The target was a NUDIX domain-containing protein from Hyphomicrobiales, possibly a single domain of it: MPSAPQRAVSAAIFDKGRFLLVRRGRPPAFGLYAFPGGRVEEGETLENAVRREVMEETGAMLREIRHVVDLEVGSEEEEQRIEFILSVHAAAFAGGTIQAGDDADAAGWFTIEEMEPLPLAGSVLEIARQLAAEPRPASNEDTPCSRSNSDGSITQ

The starting design was a 69-residue minibinder: SEELKEEIKEEIKEFVREFKEEAEEPLSEDYLRRMIRNLIRVEFKDRGIDDEEFFEEIYEELEEELVNN

A model of the two together, with the target as the first chain:
């Protein structure tokens, strides 16, 4: 068997203050909520894998797909060190009626507050919080230039 | 009915055209087929249509125009 790690993708899809999650209907992470995603097929770009897996699992169409982070994921069932490199993406919802596909038990939209009590896979909550706070033109002010505090402030 | 069919088809074709312009990579034929079906479902839900034969008629025409070309 090849020992090289496989590549998988996922998408943190944001719309109206909510993220699209699926509940996994099979291992790994059976029963946990996660961003939709799956394995990259031979000859497939990461962007196309994201579009394909999200469509298959949820029916969602996406805009503005961009890479966020790569995570190394190990298999708990096979005792291997690393099974996958998971390339997590962010995307905007572009349309579609959401329905859980064959690979998922459920699909739905969740605010960060609604996610907190859920049985979540890996870094889902951390990534969702990061993305909800991510800079846009107004959000590019992570470094506070507006230390709107007392005197002694630095000029801008 | 023919007027309604053409109206639904034109709205979906416009969406697909704009969606393709925003996508940076070509969409696969399988993806386009799934997208077309999902878009027809949206239109039918919005209009209260529950007619499987009409659905498939629209799908086949859109598939021919948007996928097989």

The site on the target comprised a helix bearing Glu47, Arg51 and Met55, a strand running through Met61 and Arg63, and loops carrying Thr45, Gly59, Gly96 and Thr97. The binder gathered Phe15 and Phe19 from its first helix, and Met35, Asn38 and Leu39 from its second, around target Met61. Its Tyr31 and Arg34 lay against target Met55, and its connecting loop passed target Glu47. All structures and binding outcomes here were computed, not measured.

The first variant, E22M+E25Y+L39F, was expected to be a much weaker binder than the starting design. It gave up binder Glu22's salt bridge to target Arg63 and Glu25's hydrogen bond to target Thr45, while enlarging a side chain beside target Met61. No reliable pose emerged, and the blame could not be divided.

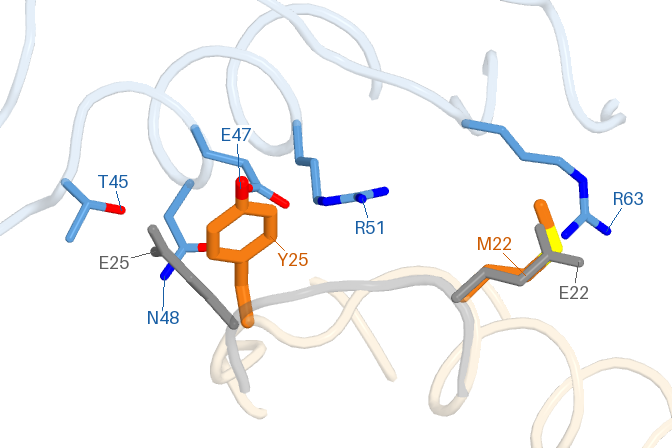
E25Y and E22M are overlaid on the earlier pose near target Thr45, Glu47 and Arg63, with old side chains gray, new ones orange and target residues blue. Each close-up shows one of several predicted models, with close polar atoms joined by dashes; the text follows the consensus of the predictions, so the two can differ.

E22D alone was predicted to be harmless but no improvement. The shorter acid on the first helix traded its salt bridge with target Arg63 for one with target Arg51, while still resting against Arg63. The exchange was apparently an even one, and the starting design stayed.

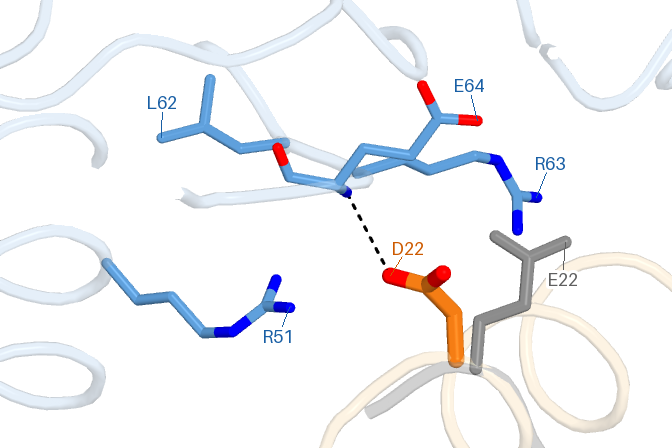
E22D is shown with target Arg51 and Arg63.

N38Q was predicted to boost binding. On the second helix, Asn38 had hydrogen-bonded to the target backbone at Gly59 and Thr97. Glutamine kept the Thr97 bond and lay against target Met55 and Gly59, so its extra methylene may have improved the packing while leaving the amide anchored. This variant became the incumbent, the design on which later changes were built.

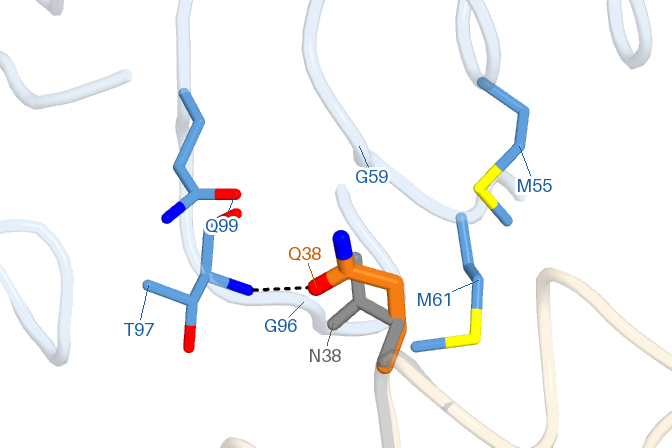
N38Q is shown among target Met55, Gly59, Met61 and Thr97.

With E24D, predicted binding was essentially unchanged. This loop residue made a backbone hydrogen bond to target Glu47, but shortening it still left one negative charge near another. The incumbent kept Glu24.

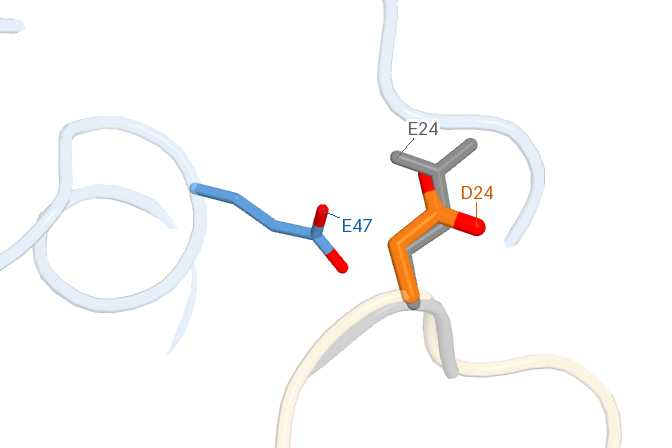
E24D is shown beside target Glu47.

F15L+R34F+L39Q brought a large predicted loss. Binder Phe15 and Leu39 had both packed against target Met61, and Arg34 against target Met55. Shrinking one Met61 partner and making another polar plausibly undermined that greasy patch, though there was no dependable pose to examine.

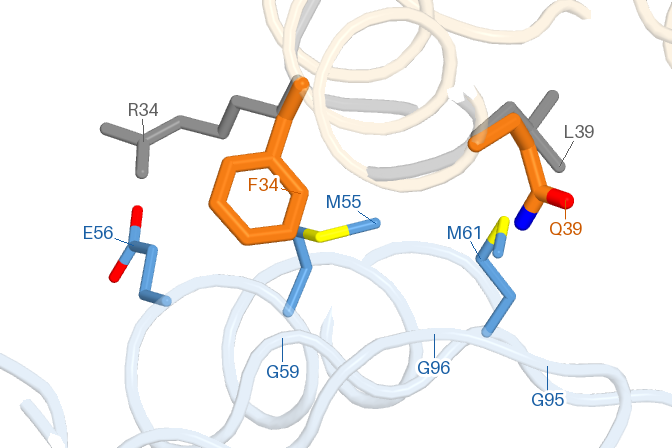
R34F and L39Q are overlaid on the earlier pose near target Met55 and Met61.

Q38A was predicted to diminish binding sharply, and the model no longer placed the binder with confidence. Alanine could neither reach the backbone of target Thr97 nor cover Met55 and Gly59 as glutamine had. As a lone change, it marked binder position 38 as a likely anchor.

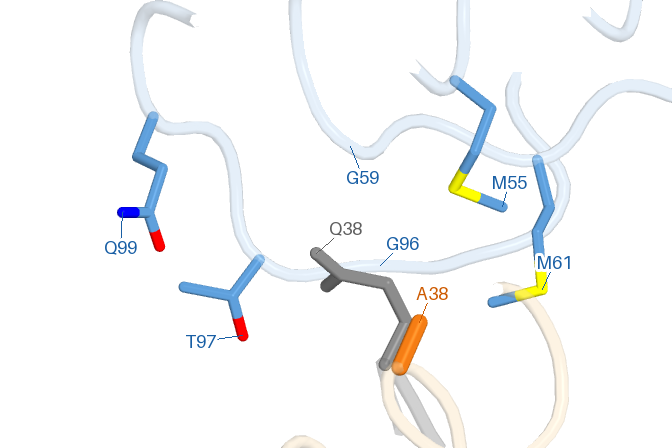
Q38A is shown with target Met55, Gly59 and Thr97.

E25T+Y31R+Q38N was also expected to be a far weaker binder, with no settled pose. Asparagine at 38 had been workable in the starting design, so that reversal seemed an incomplete explanation. Binder Tyr31 had lain on target Arg51 and Met55, and an arginine there might have been repelled by Arg51. The effect of threonine at 25, near target Thr45, could not be separated out.

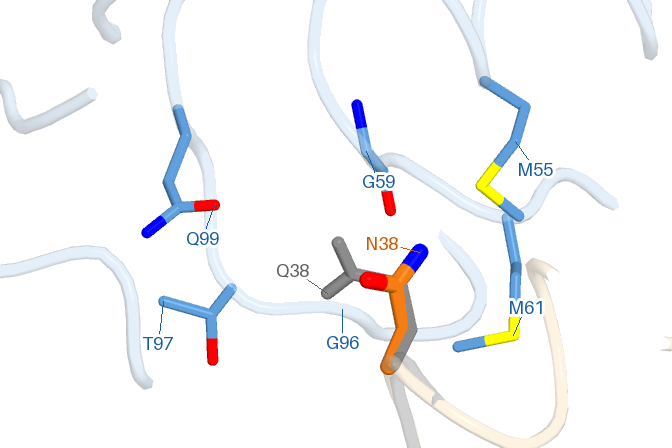
Q38N is overlaid on the earlier pose near target Met55, Gly59 and Thr97.

L39Y was predicted to destabilize the complex severely. Tyrosine still touched target Met61, as leucine had, so the contacts did not explain the result. A bulky ring with a hydroxyl may simply have fitted this spot on the second helix poorly.

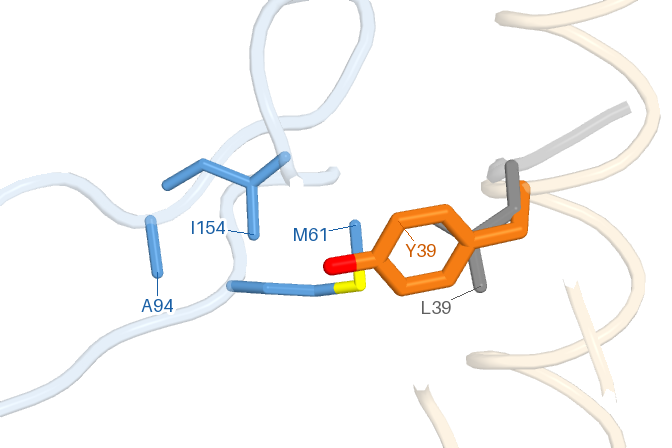
L39Y is shown near target Met61 and Ala94.

M35G left predicted binding about where it was, and was not adopted. Binder Met35 had packed against target Met61, whereas glycine only grazed Met55 and Met61. Binder Phe15 picked up a contact with target Ala94, perhaps compensating for the missing side chain.

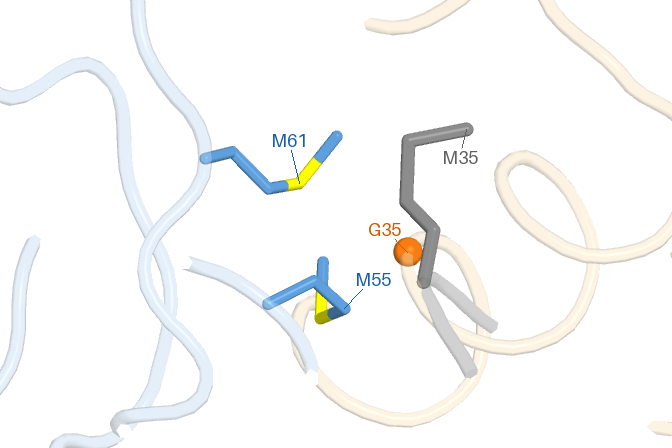
M35G is shown with target Met55 and Met61.

At the same position, M35E was predicted to be very harmful and gave no trustworthy pose. Since removing the side chain had been tolerated, lost methionine packing was an unlikely cause. More probably, the cost lay in burying a carboxylate beside the target's methionines.

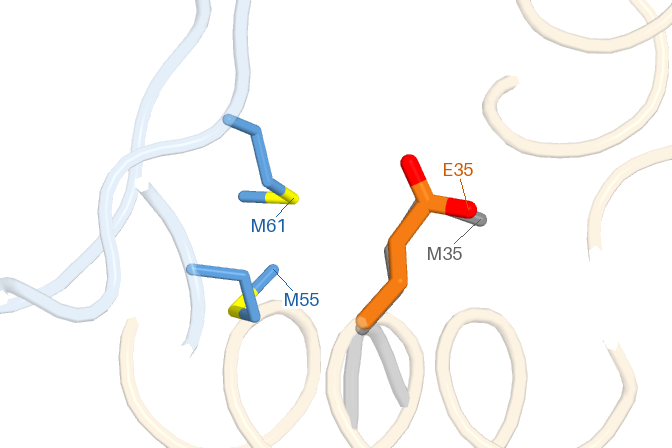
M35E is shown with target Met55 and Met61.

R41Y came with a predicted loss. Binder Arg41 had only brushed target Thr97 and Gln99 from the second helix, and tyrosine only brushed Thr97. Such marginal contacts offered no clear reason for the decline.

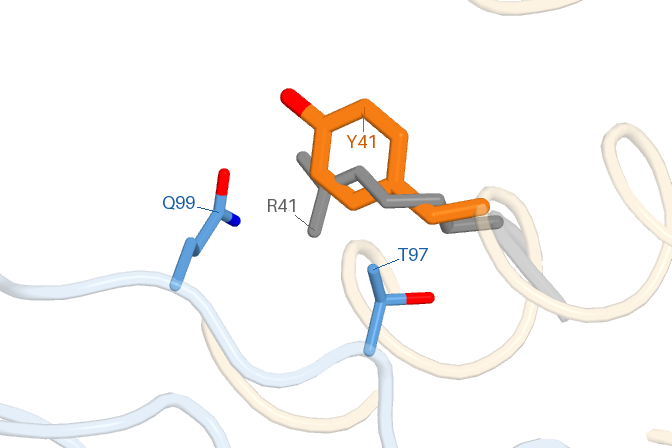
R41Y is shown near target Thr97 and Gln99.

F19Q+E22D+E29K was expected to be a much stronger binder. Binder Phe19 had packed against target Arg51 and Met61, but glutamine hydrogen-bonded to Arg51 and to the backbone of target Leu62. Where Glu22 had by now scarcely reached target Arg63, Asp22 packed against it, formed a salt bridge with Arg51 and hydrogen-bonded to the backbone of target Glu64. Lys29, like the glutamate before it, made no lasting contact with the target.

Elsewhere, binder Phe15 reached target Ala94, Leu27 settled against target Arg51, and Glu25 gained a backbone hydrogen bond to target Glu47. E22D alone had been neutral in the starting design, so Gln19 and Asp22 may have worked together around Arg51, although no variant proved it. All three changes passed into the new incumbent.

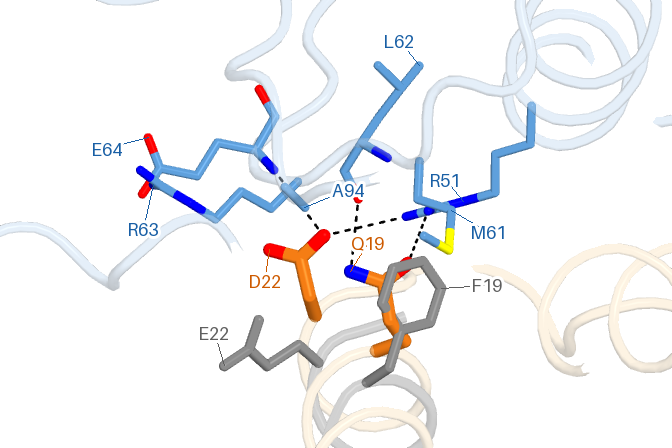
F19Q and E22D are shown with target Arg51, Leu62, Arg63 and Glu64.

For F15E+E24L+Y31W, the prediction was a steep loss with no credible pose. The variant put a charge where binder Phe15 had covered target Met61 and Ala94, and a larger ring against target Arg51 and Met55. Either could have outweighed any benefit from removing the acid at 24 near target Glu47.

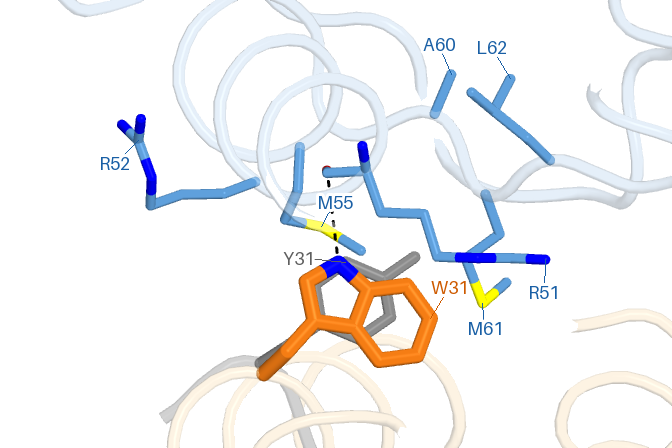
Y31W is shown near target Arg51, Arg52 and Met55.

F15L+E18M+K45L was predicted to diminish binding. Leucine at 15 no longer held target Met61 or Ala94, while binder position 18 stayed clear of the target and position 45 remained peripheral. The loss of the phenyl ring was the likeliest cause, though it was not tested alone.

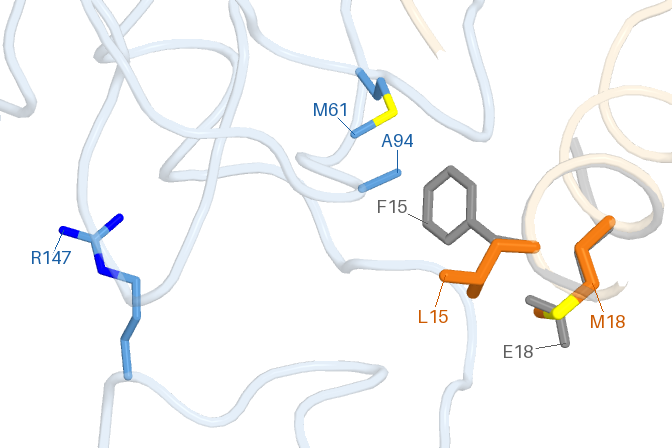
F15L and E18M are shown with target Met61, Ala94 and Arg147.

E25S+R34F+V42Q was expected to be a weaker binder. This was despite binder Ser25 hydrogen-bonding to target Thr45 and Glu47, and Phe34 lying across target Met55 and Glu56. Glutamine at 42 lost valine's close fit against target Gly96, and binder Gln38 lost its contact with target Met61. The new contacts apparently did not repay this looser seating of the second helix.

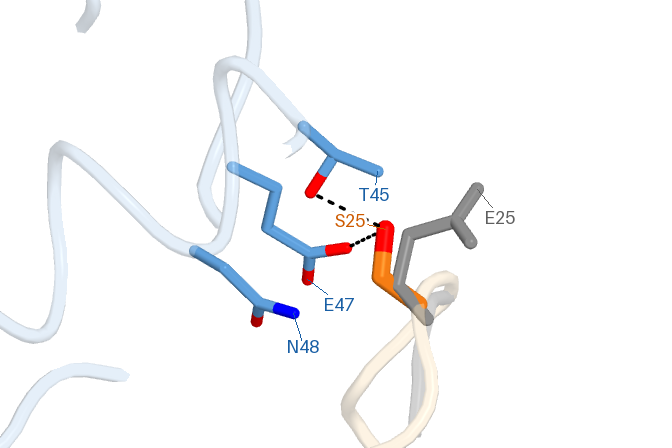
E25S is shown with target Thr45, Glu47 and Asn48.

D22R was predicted to destabilize the complex greatly. It replaced the salt bridge to target Arg51 with a positive charge close to target Arg63. Binder Gln19 also lost its bond to Arg51, and Glu24 and Glu25 lost their backbone bonds to target Glu47. Reversing this one charge seemed to unpick the surrounding polar network.

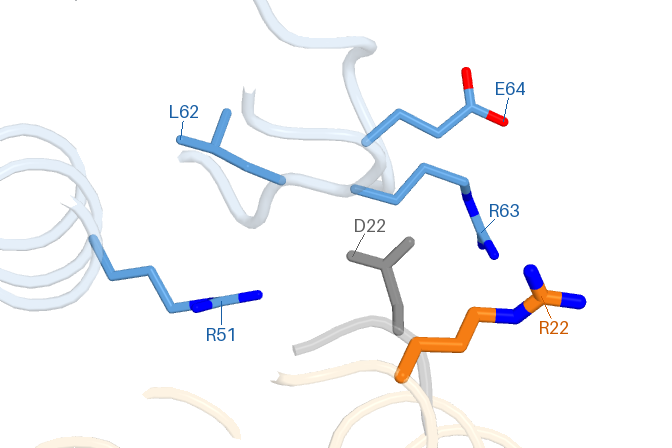
D22R is shown with target Arg51, Arg63 and Glu64.

A23V+M35Y+V42E was predicted to be harmful. Each new side chain found a target partner: Val23 packed against Arg51, Tyr35 against Met55 and Met61, and Glu42 hydrogen-bonded to the Gly96 backbone. But the binder shifted, pulling its Phe15 off target Met61 and Ala94, breaking the Gln19 bond to target Arg51, and bringing its Asp30 near target Glu56. The local gains probably cost the overall fit.

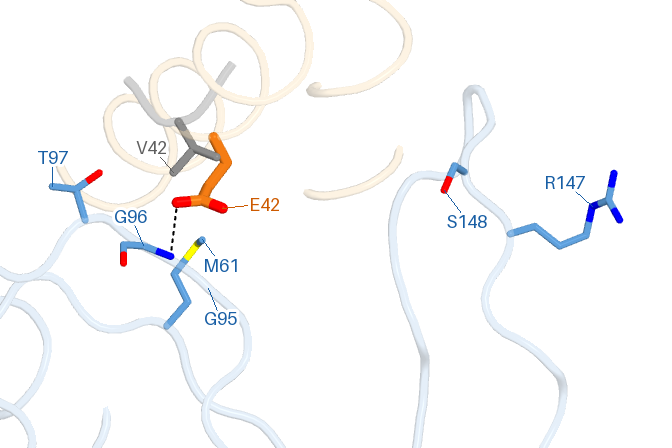
V42E is shown near target Gly96 and Thr97.

D22E+R34Y+D46K gave a large predicted loss and no convincing pose. Lengthening the acid at 22 may have spoiled its fit among target Arg51, Arg63 and Glu64, although earlier designs had tolerated glutamate there. The variant also put a ring against target Met55 and a lysine near target Arg147, so the cause remained open.

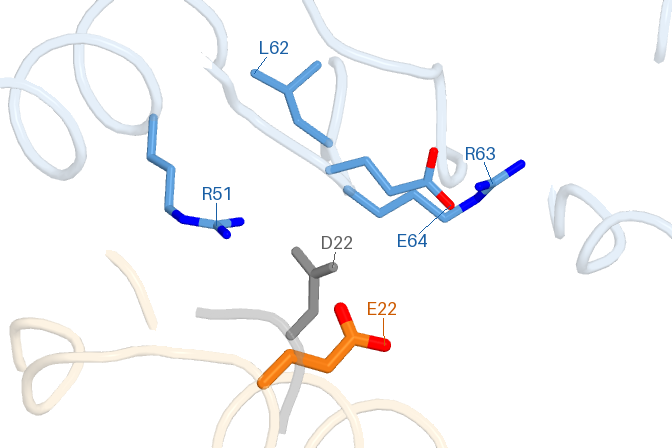
D22E is overlaid on the earlier pose near target Arg51, Arg63 and Glu64.

A23K was expected to be a far weaker binder. Alanine in the binder's loop had only skimmed target Glu47 and Arg51. Lysine formed a salt bridge with Glu47 but also sat close to the positive Arg51, and binder Asp22 lost its hold on target Arg51, Arg63 and Glu64. The new ion pair seemed a poor trade for that network.

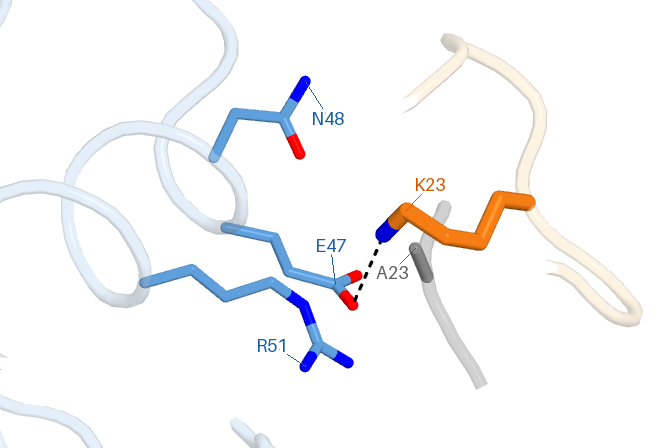
A23K is shown with target Glu47, Asn48 and Arg51.

The best design overall therefore carried F19Q+E22D+E29K+N38Q. It was expected to be a much stronger binder than the starting design, and its interface was modelled with confidence: SEELKEEIKEEIKEFVREQKEDAEEPLSKDYLRRMIRQLIRVEFKDRGIDDEEFFEEIYEELEEELVNN

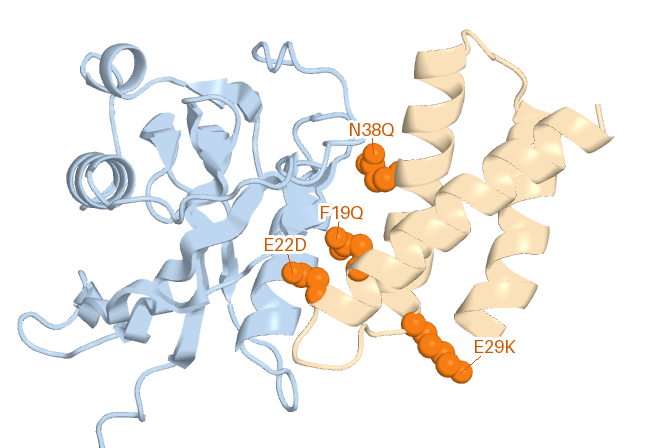
The final complex is shown with the target pale blue, the binder pale orange and the side chains that differ from the start as orange spheres.

Against this target, the predictions favored a nonpolar cover for the target's methionines with precisely placed polar groups on either side. Around target Met61, that meant phenylalanine at binder position 15 and leucine rather than tyrosine at 39, while 35 tolerated methionine or glycine but not glutamate. Binder Tyr31 and Arg34 covered target Met55 and Val42 sat against target Gly96, though these were changed only in combination. Position 38 did best with glutamine, long enough to pack while bonding to the backbone of target Thr97.

On the other side, the predictions favored binder Gln19 together with Asp22, engaging target Arg51 and the backbone at Leu62 and Glu64, next to a small residue at 23 and a loop making backbone hydrogen bonds to target Glu47 and Asn48. They disfavored positive charge at 22 or 23, an acid beside the methionines, and new contacts made at the expense of the established ones.